Student: The target is replication protein A 14 kDa subunit B-like, from Solanaceae: MDTSNPAVFVNAELLRSYVGRKVRAVIQVMRSDGGTVIGRSTDEQQIAVKGNPPGPLTTFVEVIGIADSNQSIRAEIWSNFGDTLDTHSYNHVCLLANGDYKHLFI

The starting minibinder has 69 residues: MSREEARRLMSLAESLARRDRDLGAIALRVARRVIREYGDDEEAYEAAVKVFELLSALIDTRARARRRR

A model of the two together, with the target as the first chain:
């Protein structure tokens, strides 16, 4: 993974703008199906996350990977956040990072 | 911005970098840009501090999940 190109914070809506780019998103895991995890983003839309987690996932997980479609991420890194998360705070980070000051974050 | 504000931005970004390499890279880039290019923009400073503080709280939540199983 190229650490000199930091991941863009996205929710599901924002993901559409970053196909082909390195992104970072949180999902609430809804189901896992043989190499694909379906989750609800912090804006309540669904994302498909492809890849093999290194172990069991908690309810909330952050993924870093490449946006490979408008609705999917090919994950490189998975980080468990546990069974509770302030999803409003994460969504707020996504909005700030893509708002008036996005050139600071992207 | 004041030297104290610049130190706070860098301190927050460096703290994030010690705990998360990818978040740290983002935070350091943002902090340097605010200091260098947005030094007179108090709203840019406040937005950056807010993001860094939210990320720090999220990292703390993640650390508890990792320790717990």
């Amino acid at each position: 993974m190229d650490t000199s190109n930091p991941a863009v914070f996205v929710n599901a809506e924002l993901l559409r703008s970053y196909v082909g780019r390195k992104v970072r998103a949180v999902i609430q895991v809804m189901r896992s199906d043989g190499g694909t995890v379906i989750g609800r983003s912090t804006d309540e839309q669904q994302i498909a996350v492809k890849g093999n987690p290194p172990g069991p996932l908690t309810t909330f997980v952050e993924v870093i990977g490449i946006a490979d479609s408008n609705q999917s991420i090919r994950a490189e890194i998975w980080s468990n956040f546990g069974d509770t998360l302030d999803t409003h705070s994460y969504n707020h980070v996504c909005l700030l990072a893509n708002g008036d000051y996005k050139h600071l974050f992207i | 911005m004041s030297r104290e504000e610049a130190r706070r931005l860098m301190s927050l970004a460096e703290s994030l970098a010690r705990r998360d390499r990818d978040l740290g890279a983002i935070a350091l880039r943002v902090a340097r840009r605010v200091i260098r290019e947005y030094g007179d923009d108090e709203e840019a400073y406040e937005a950056a501090v807010k993001v860094f503080e939210l990320l720090s709280a999220l990292i703390d939540t993640r650390a508890r999940a990792r320790r717990r199983r």

Where do they meet?

Tutor: Binder helices 2 and 3 cover a largely hydrophobic target surface that includes Phe9, Phe81, Val93, Leu96, Tyr101, Leu104 and Phe105, with the target's Arg24 alongside. All structures and outcomes here come from computation, not from experiment.

Student: What happens with Arg21 to Tyr and Arg33 to Ile, in helix 2?

Tutor: This variant is expected to be a weaker binder than its parent, the best design so far. Tyr21 reaches the target's Met1. Ile33 still touches target Leu104 but cannot make arginine's hydrogen bond to the target's His103 backbone, a plausible cost, though either substitution could be responsible.

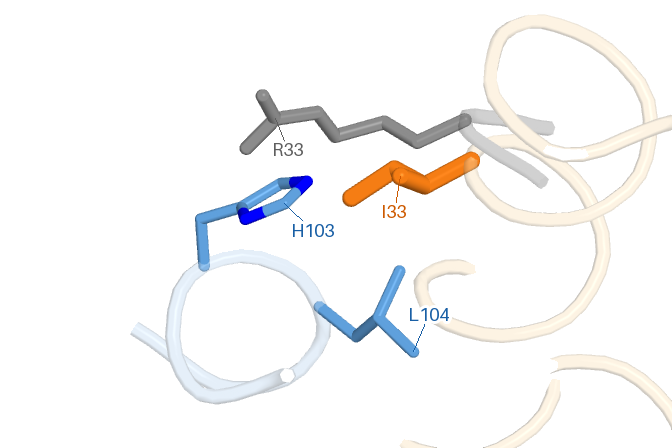
Arg33 to Ile, with the old side chain gray, the new one orange, and target His103 and Leu104 blue. Throughout, dashed lines are the polar contacts of just the one model drawn; a bond that most other predictions lack is treated as absent in the text.

Student: And Val51 to Tyr, in helix 3?

Tutor: A weaker binder is expected. Valine sits against the target's Leu96 and Phe105. Tyrosine cannot be placed reliably, so crowding by its ring is only a guess.

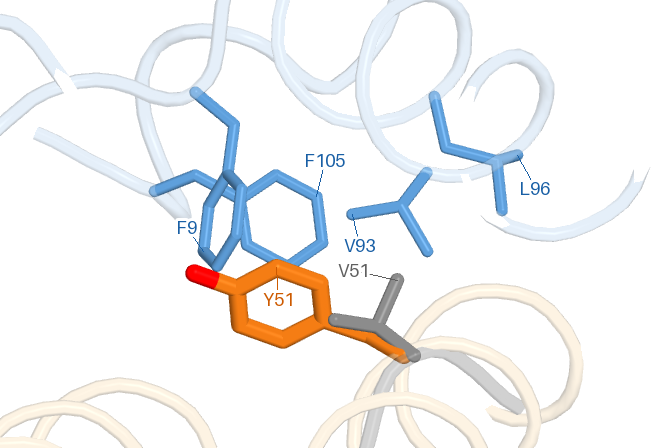
Val51 to Tyr, with target Phe9, Val93, Leu96 and Phe105.

Student: What about Val51 to Leu, with Glu43 to Ala in the same helix?

Tutor: That is also expected to be a weaker binder. Leu51 trades target Leu96 for Val93, Ala43 only grazes target Tyr101, and target Phe105 meets the binder's Ile26 instead of Val30. Either the shifted packing or the shortened residue 43 may hurt.

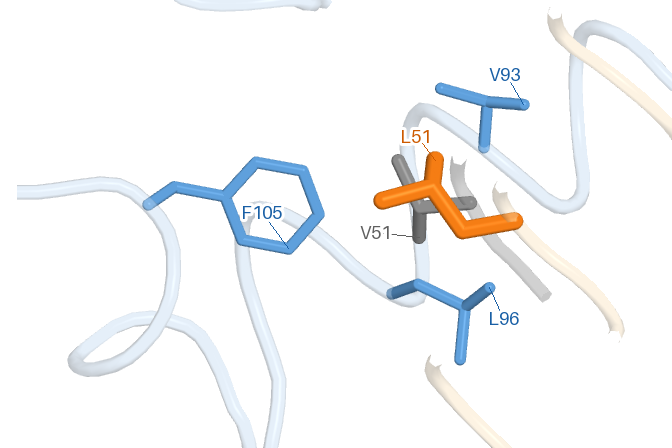
Val51 to Leu, with target Val93, Leu96 and Phe105.

Student: How do Arg29 to Ala and Val30 to Leu fare, in helix 2?

Tutor: They are expected to give a far weaker binder. In the parent, Arg29 hydrogen-bonds to the target's Ile106 backbone, and Val30 rests on target Leu104 and Phe105. Alanine cannot make that bond and leucine may not fit, but both new positions are uncertain.

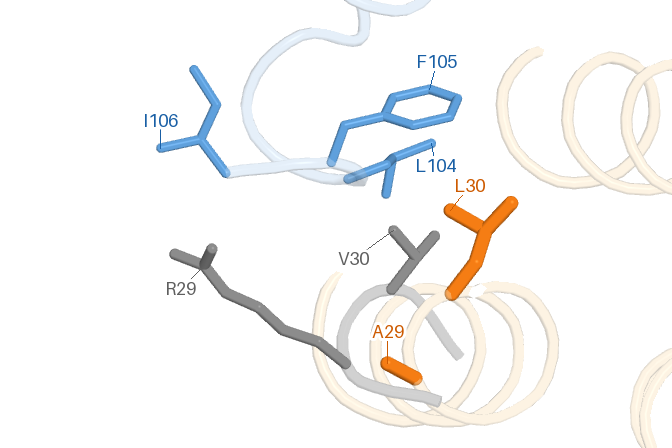
Arg29 to Ala and Val30 to Leu, with target Leu104, Phe105 and Ile106.

Student: And Lys50 to Glu with Leu58 to Ile, in helix 3?

Tutor: This variant is expected to be a stronger binder and becomes the parent. Residue 50 reverses charge while staying against target Leu96. Ile58 keeps target Tyr90 and exchanges Leu85 for Ser89. The charge or the earlier-branching side chain might help, but their effects cannot be separated.

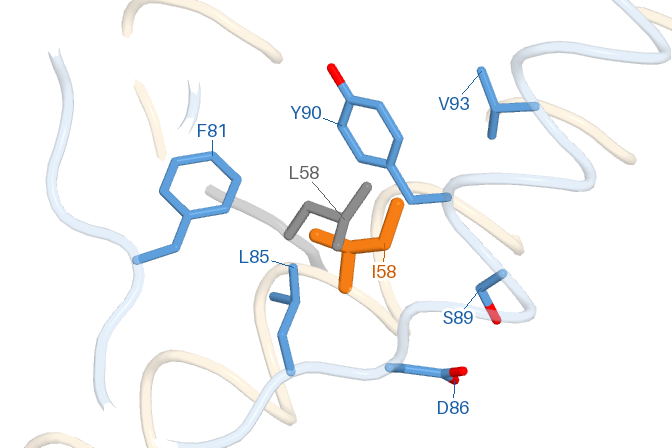
Leu58 to Ile, with target residues including Leu85, Ser89 and Tyr90.

Student: What does Asp22 to Glu do, in helix 2?

Tutor: The expectation is a weaker binder. Both acids form a salt bridge with target Arg24. The longer glutamate also touches target Met1 and avoids the like charge of target Glu62, so the contacts don't explain the decline.

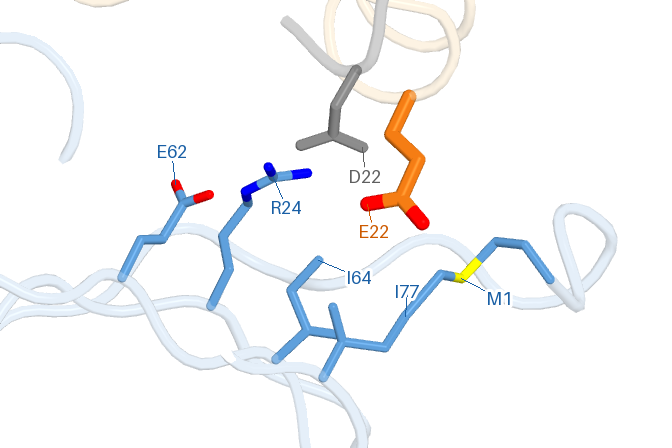
Asp22 to Glu, with target residues including Met1, Arg24 and Glu62.

Student: And Arg62 to Val, late in helix 3?

Tutor: It is expected to be a comparable binder, so the parent stays. Both side chains lie against target Phe81, although the binder's Thr61 loses target Leu85. Arginine's charge seems dispensable in this parent.

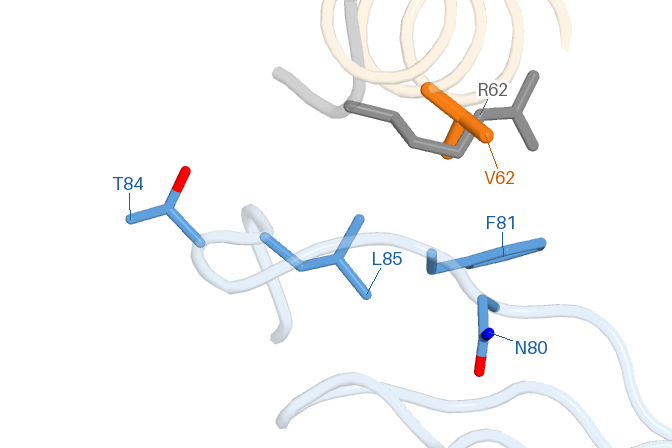
Arg62 to Val, with target Asn80, Phe81, Thr84 and Leu85.

Student: What about Leu54 to Phe, midway along that helix?

Tutor: A far weaker binder is expected. Leucine nestles among the target's Ser89, His92 and Val93. Phenylalanine has no dependable modelled position, which leaves the cause unclear.

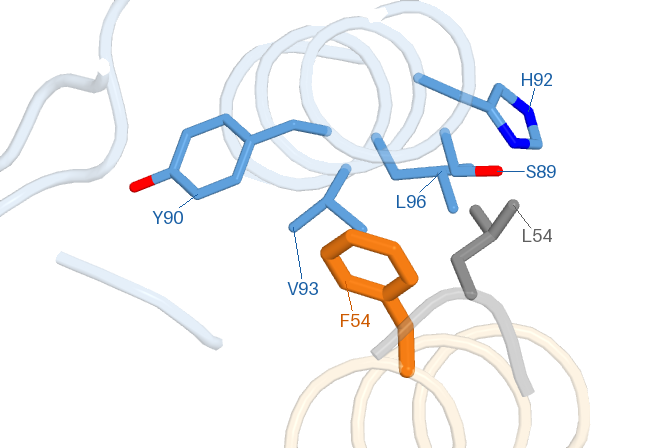
Leu54 to Phe, with target residues including Ser89, His92 and Val93.

Student: And Ala47 to Val, also in helix 3?

Tutor: That is expected to make a stronger binder, and it is carried forward. Alanine reaches only the target's Tyr101, whereas valine also reaches Phe105, probably filling hydrophobic space by the two rings. Target Tyr101 also gains contact with the binder's Tyr38, while binder Glu43 loses its hydrogen bond to Tyr101 and nears the like-charged target Asp100.

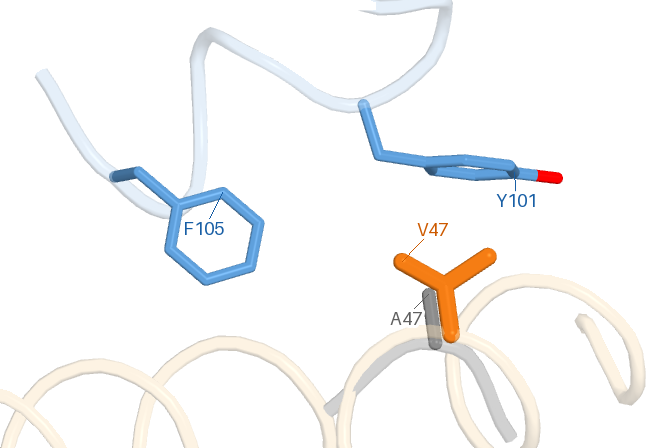
Ala47 to Val, with target Tyr101 and Phe105.

Student: What comes of Arg21 to Pro, in helix 2?

Tutor: An equally strong binder, roughly, is expected, and the parent is unchanged. Neither residue makes lasting contact with the target.

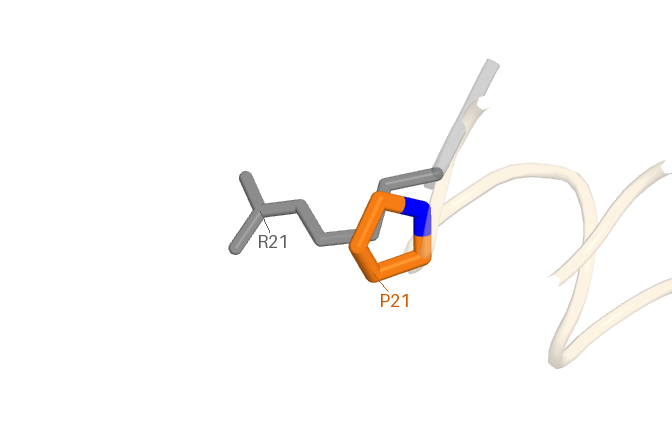
Arg21 to Pro, with no target residue near enough to draw.

Student: And nearby Leu23 to Tyr?

Tutor: This one is expected to be a stronger binder and takes over as parent. Tyrosine keeps leucine's contact with target Phe9, extends to target Arg24 and Glu62, and hydrogen-bonds to Glu62. A ring tipped with a hydroxyl seems to suit this border between hydrophobic and charged surface.

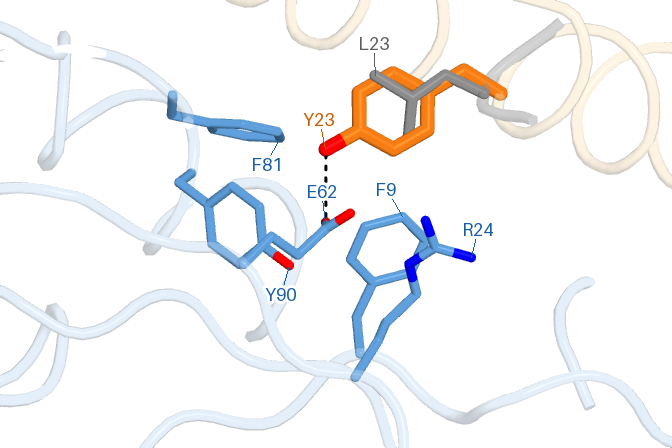
Leu23 to Tyr, with target residues including Phe9, Arg24 and Glu62.

Student: What if Asp22 to Glu comes with Arg69 to Gln, at the binder's C-terminus?

Tutor: The pair is expected to give a similar binder and is not kept. Glu22 retains the salt bridge to target Arg24, though binder Ile26 loses touch with that arginine. Gln69 merely brushes target Thr58, where Arg69 has no stable partner.

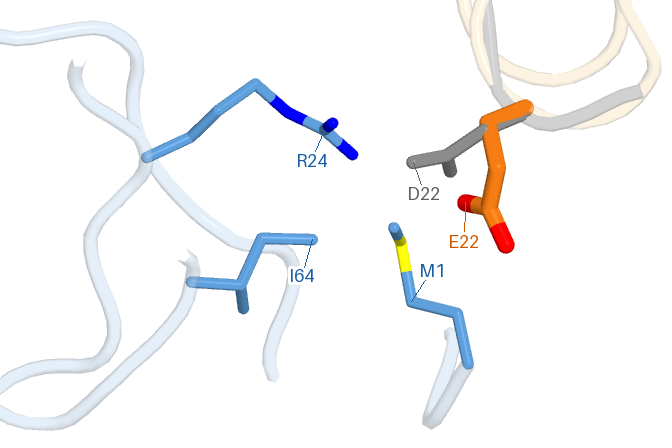
Asp22 to Glu, with target Met1, Arg24 and Ile64.

Student: How about Leu54 to Tyr with Ile58 back to Leu?

Tutor: It is expected to be about as strong a binder as the parent, which stays. Tyr54 keeps the target's Ser89, His92 and Val93, so a ring can fit here, at least in this setting. Leu58 holds target Tyr90 and swaps Ser89 for Phe81. Changes elsewhere may cancel: binder Glu50 gains a hydrogen bond to target His92, for instance, while binder Arg33 loses one to the target's Leu104 backbone.

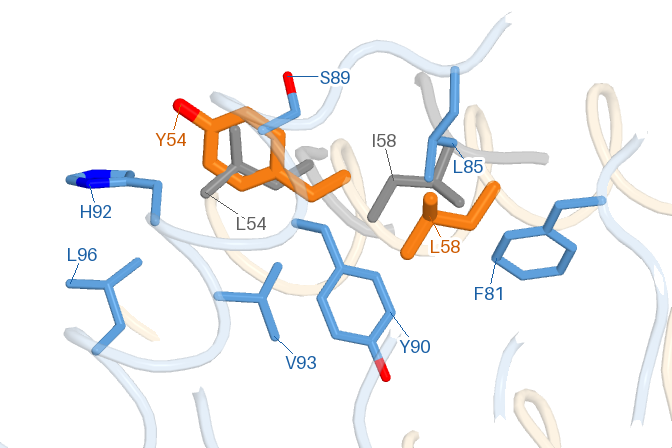
Leu54 to Tyr and Ile58 to Leu, with target residues including Phe81, Ser89, Tyr90 and His92.

Student: And Asp22 to Glu with Glu46 to Asp, the latter in helix 3?

Tutor: A comparable binder is expected, and neither substitution is retained. Residue 22 goes from a salt bridge to a glancing contact with target Arg24, and residue 46 has no steady target partner either way. That bridge may matter little here.

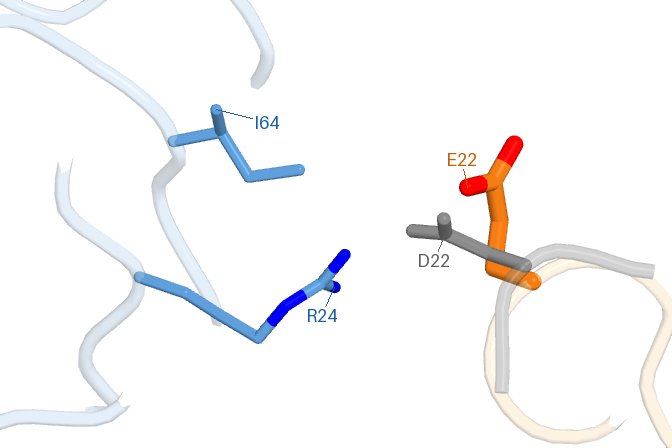
Asp22 to Glu, with target Arg24 and Ile64.

Student: What about Arg21 to Pro together with helix 3's Ala57 to Pro?

Tutor: This variant is expected to be a stronger binder and becomes the parent. Ala57 only skims target Ser89, and neither proline steadily touches the target, but the binder's Ile58 and Thr61 now meet target Phe81. Proline can bend a helix, so Pro57 may reposition them. Pro21 alone is neutral in an earlier parent, which points toward Pro57 without proving it.

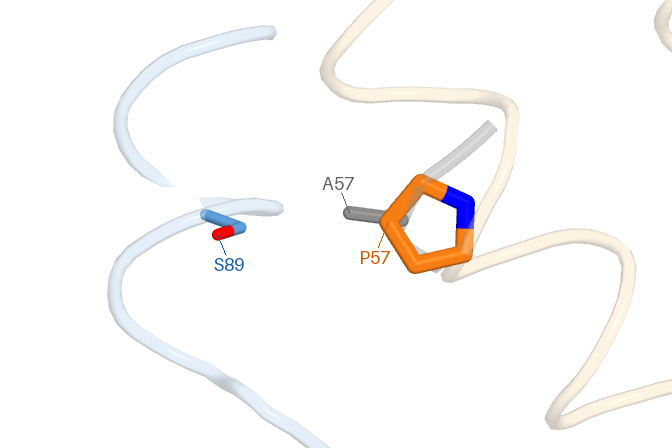
Ala57 to Pro, with target Ser89.

Student: And Tyr23 to Glu with Ala44 to Phe, early in helix 3?

Tutor: They are expected to yield a far weaker binder. Glu23 gains a salt bridge to target Arg24 but gives up the target's Phe9 and Phe81 and the hydrogen bond to Glu62. Phe44 reaches beyond target Tyr101 to His103 and Leu104, while binder Asp41 loses its hold on Tyr101. Lost aromatic packing, added bulk or both could be to blame.

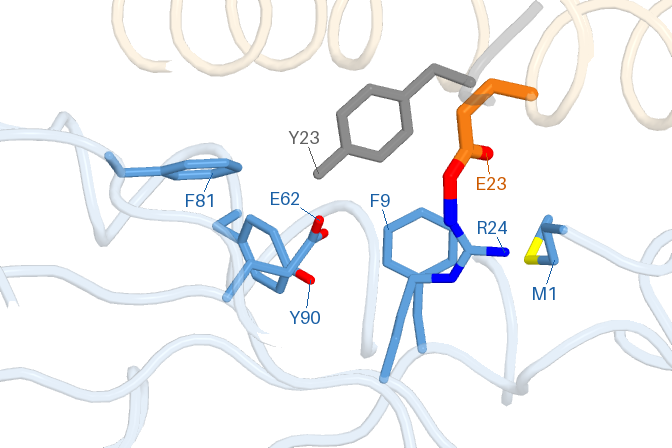
Tyr23 to Glu, with target residues including Phe9, Arg24, Glu62 and Phe81.

Student: Which design is best overall?

Tutor: The one carrying Arg21 to Pro, Leu23 to Tyr, Ala47 to Val, Lys50 to Glu, Ala57 to Pro and Leu58 to Ile. It is expected to be a far stronger binder than the start, and its interface is predicted with confidence: MSREEARRLMSLAESLARRDPDYGAIALRVARRVIREYGDDEEAYEVAVEVFELLSPIIDTRARARRRR

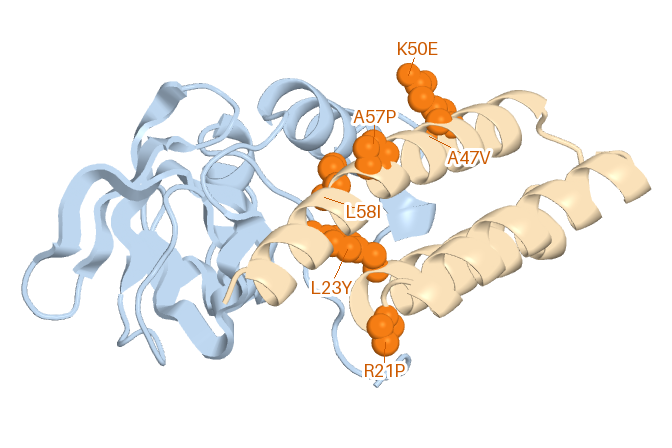
The final complex, with the target pale blue, the binder pale orange and the changed side chains as orange spheres.

Student: So what does this target want from a binder?

Tutor: The predictions favor an aliphatic core: binder Val30, Val47 and Val51 around target Phe105, Leu54 against target His92 and Val93, and Ile58 against target Phe81 and Tyr90. At the edges, they favor Tyr23 for both packing and a hydrogen bond to target Glu62, and arginines at 29 and 33, which can reach the target's C-terminal backbone. Glu50, Ile58 and the prolines are supported only as parts of pairs.

They argue against enlarging Val51, putting phenylalanine at 54, or combining Ala29 with Leu30 or Glu23 with Phe44, and they show no benefit from lengthening Asp22.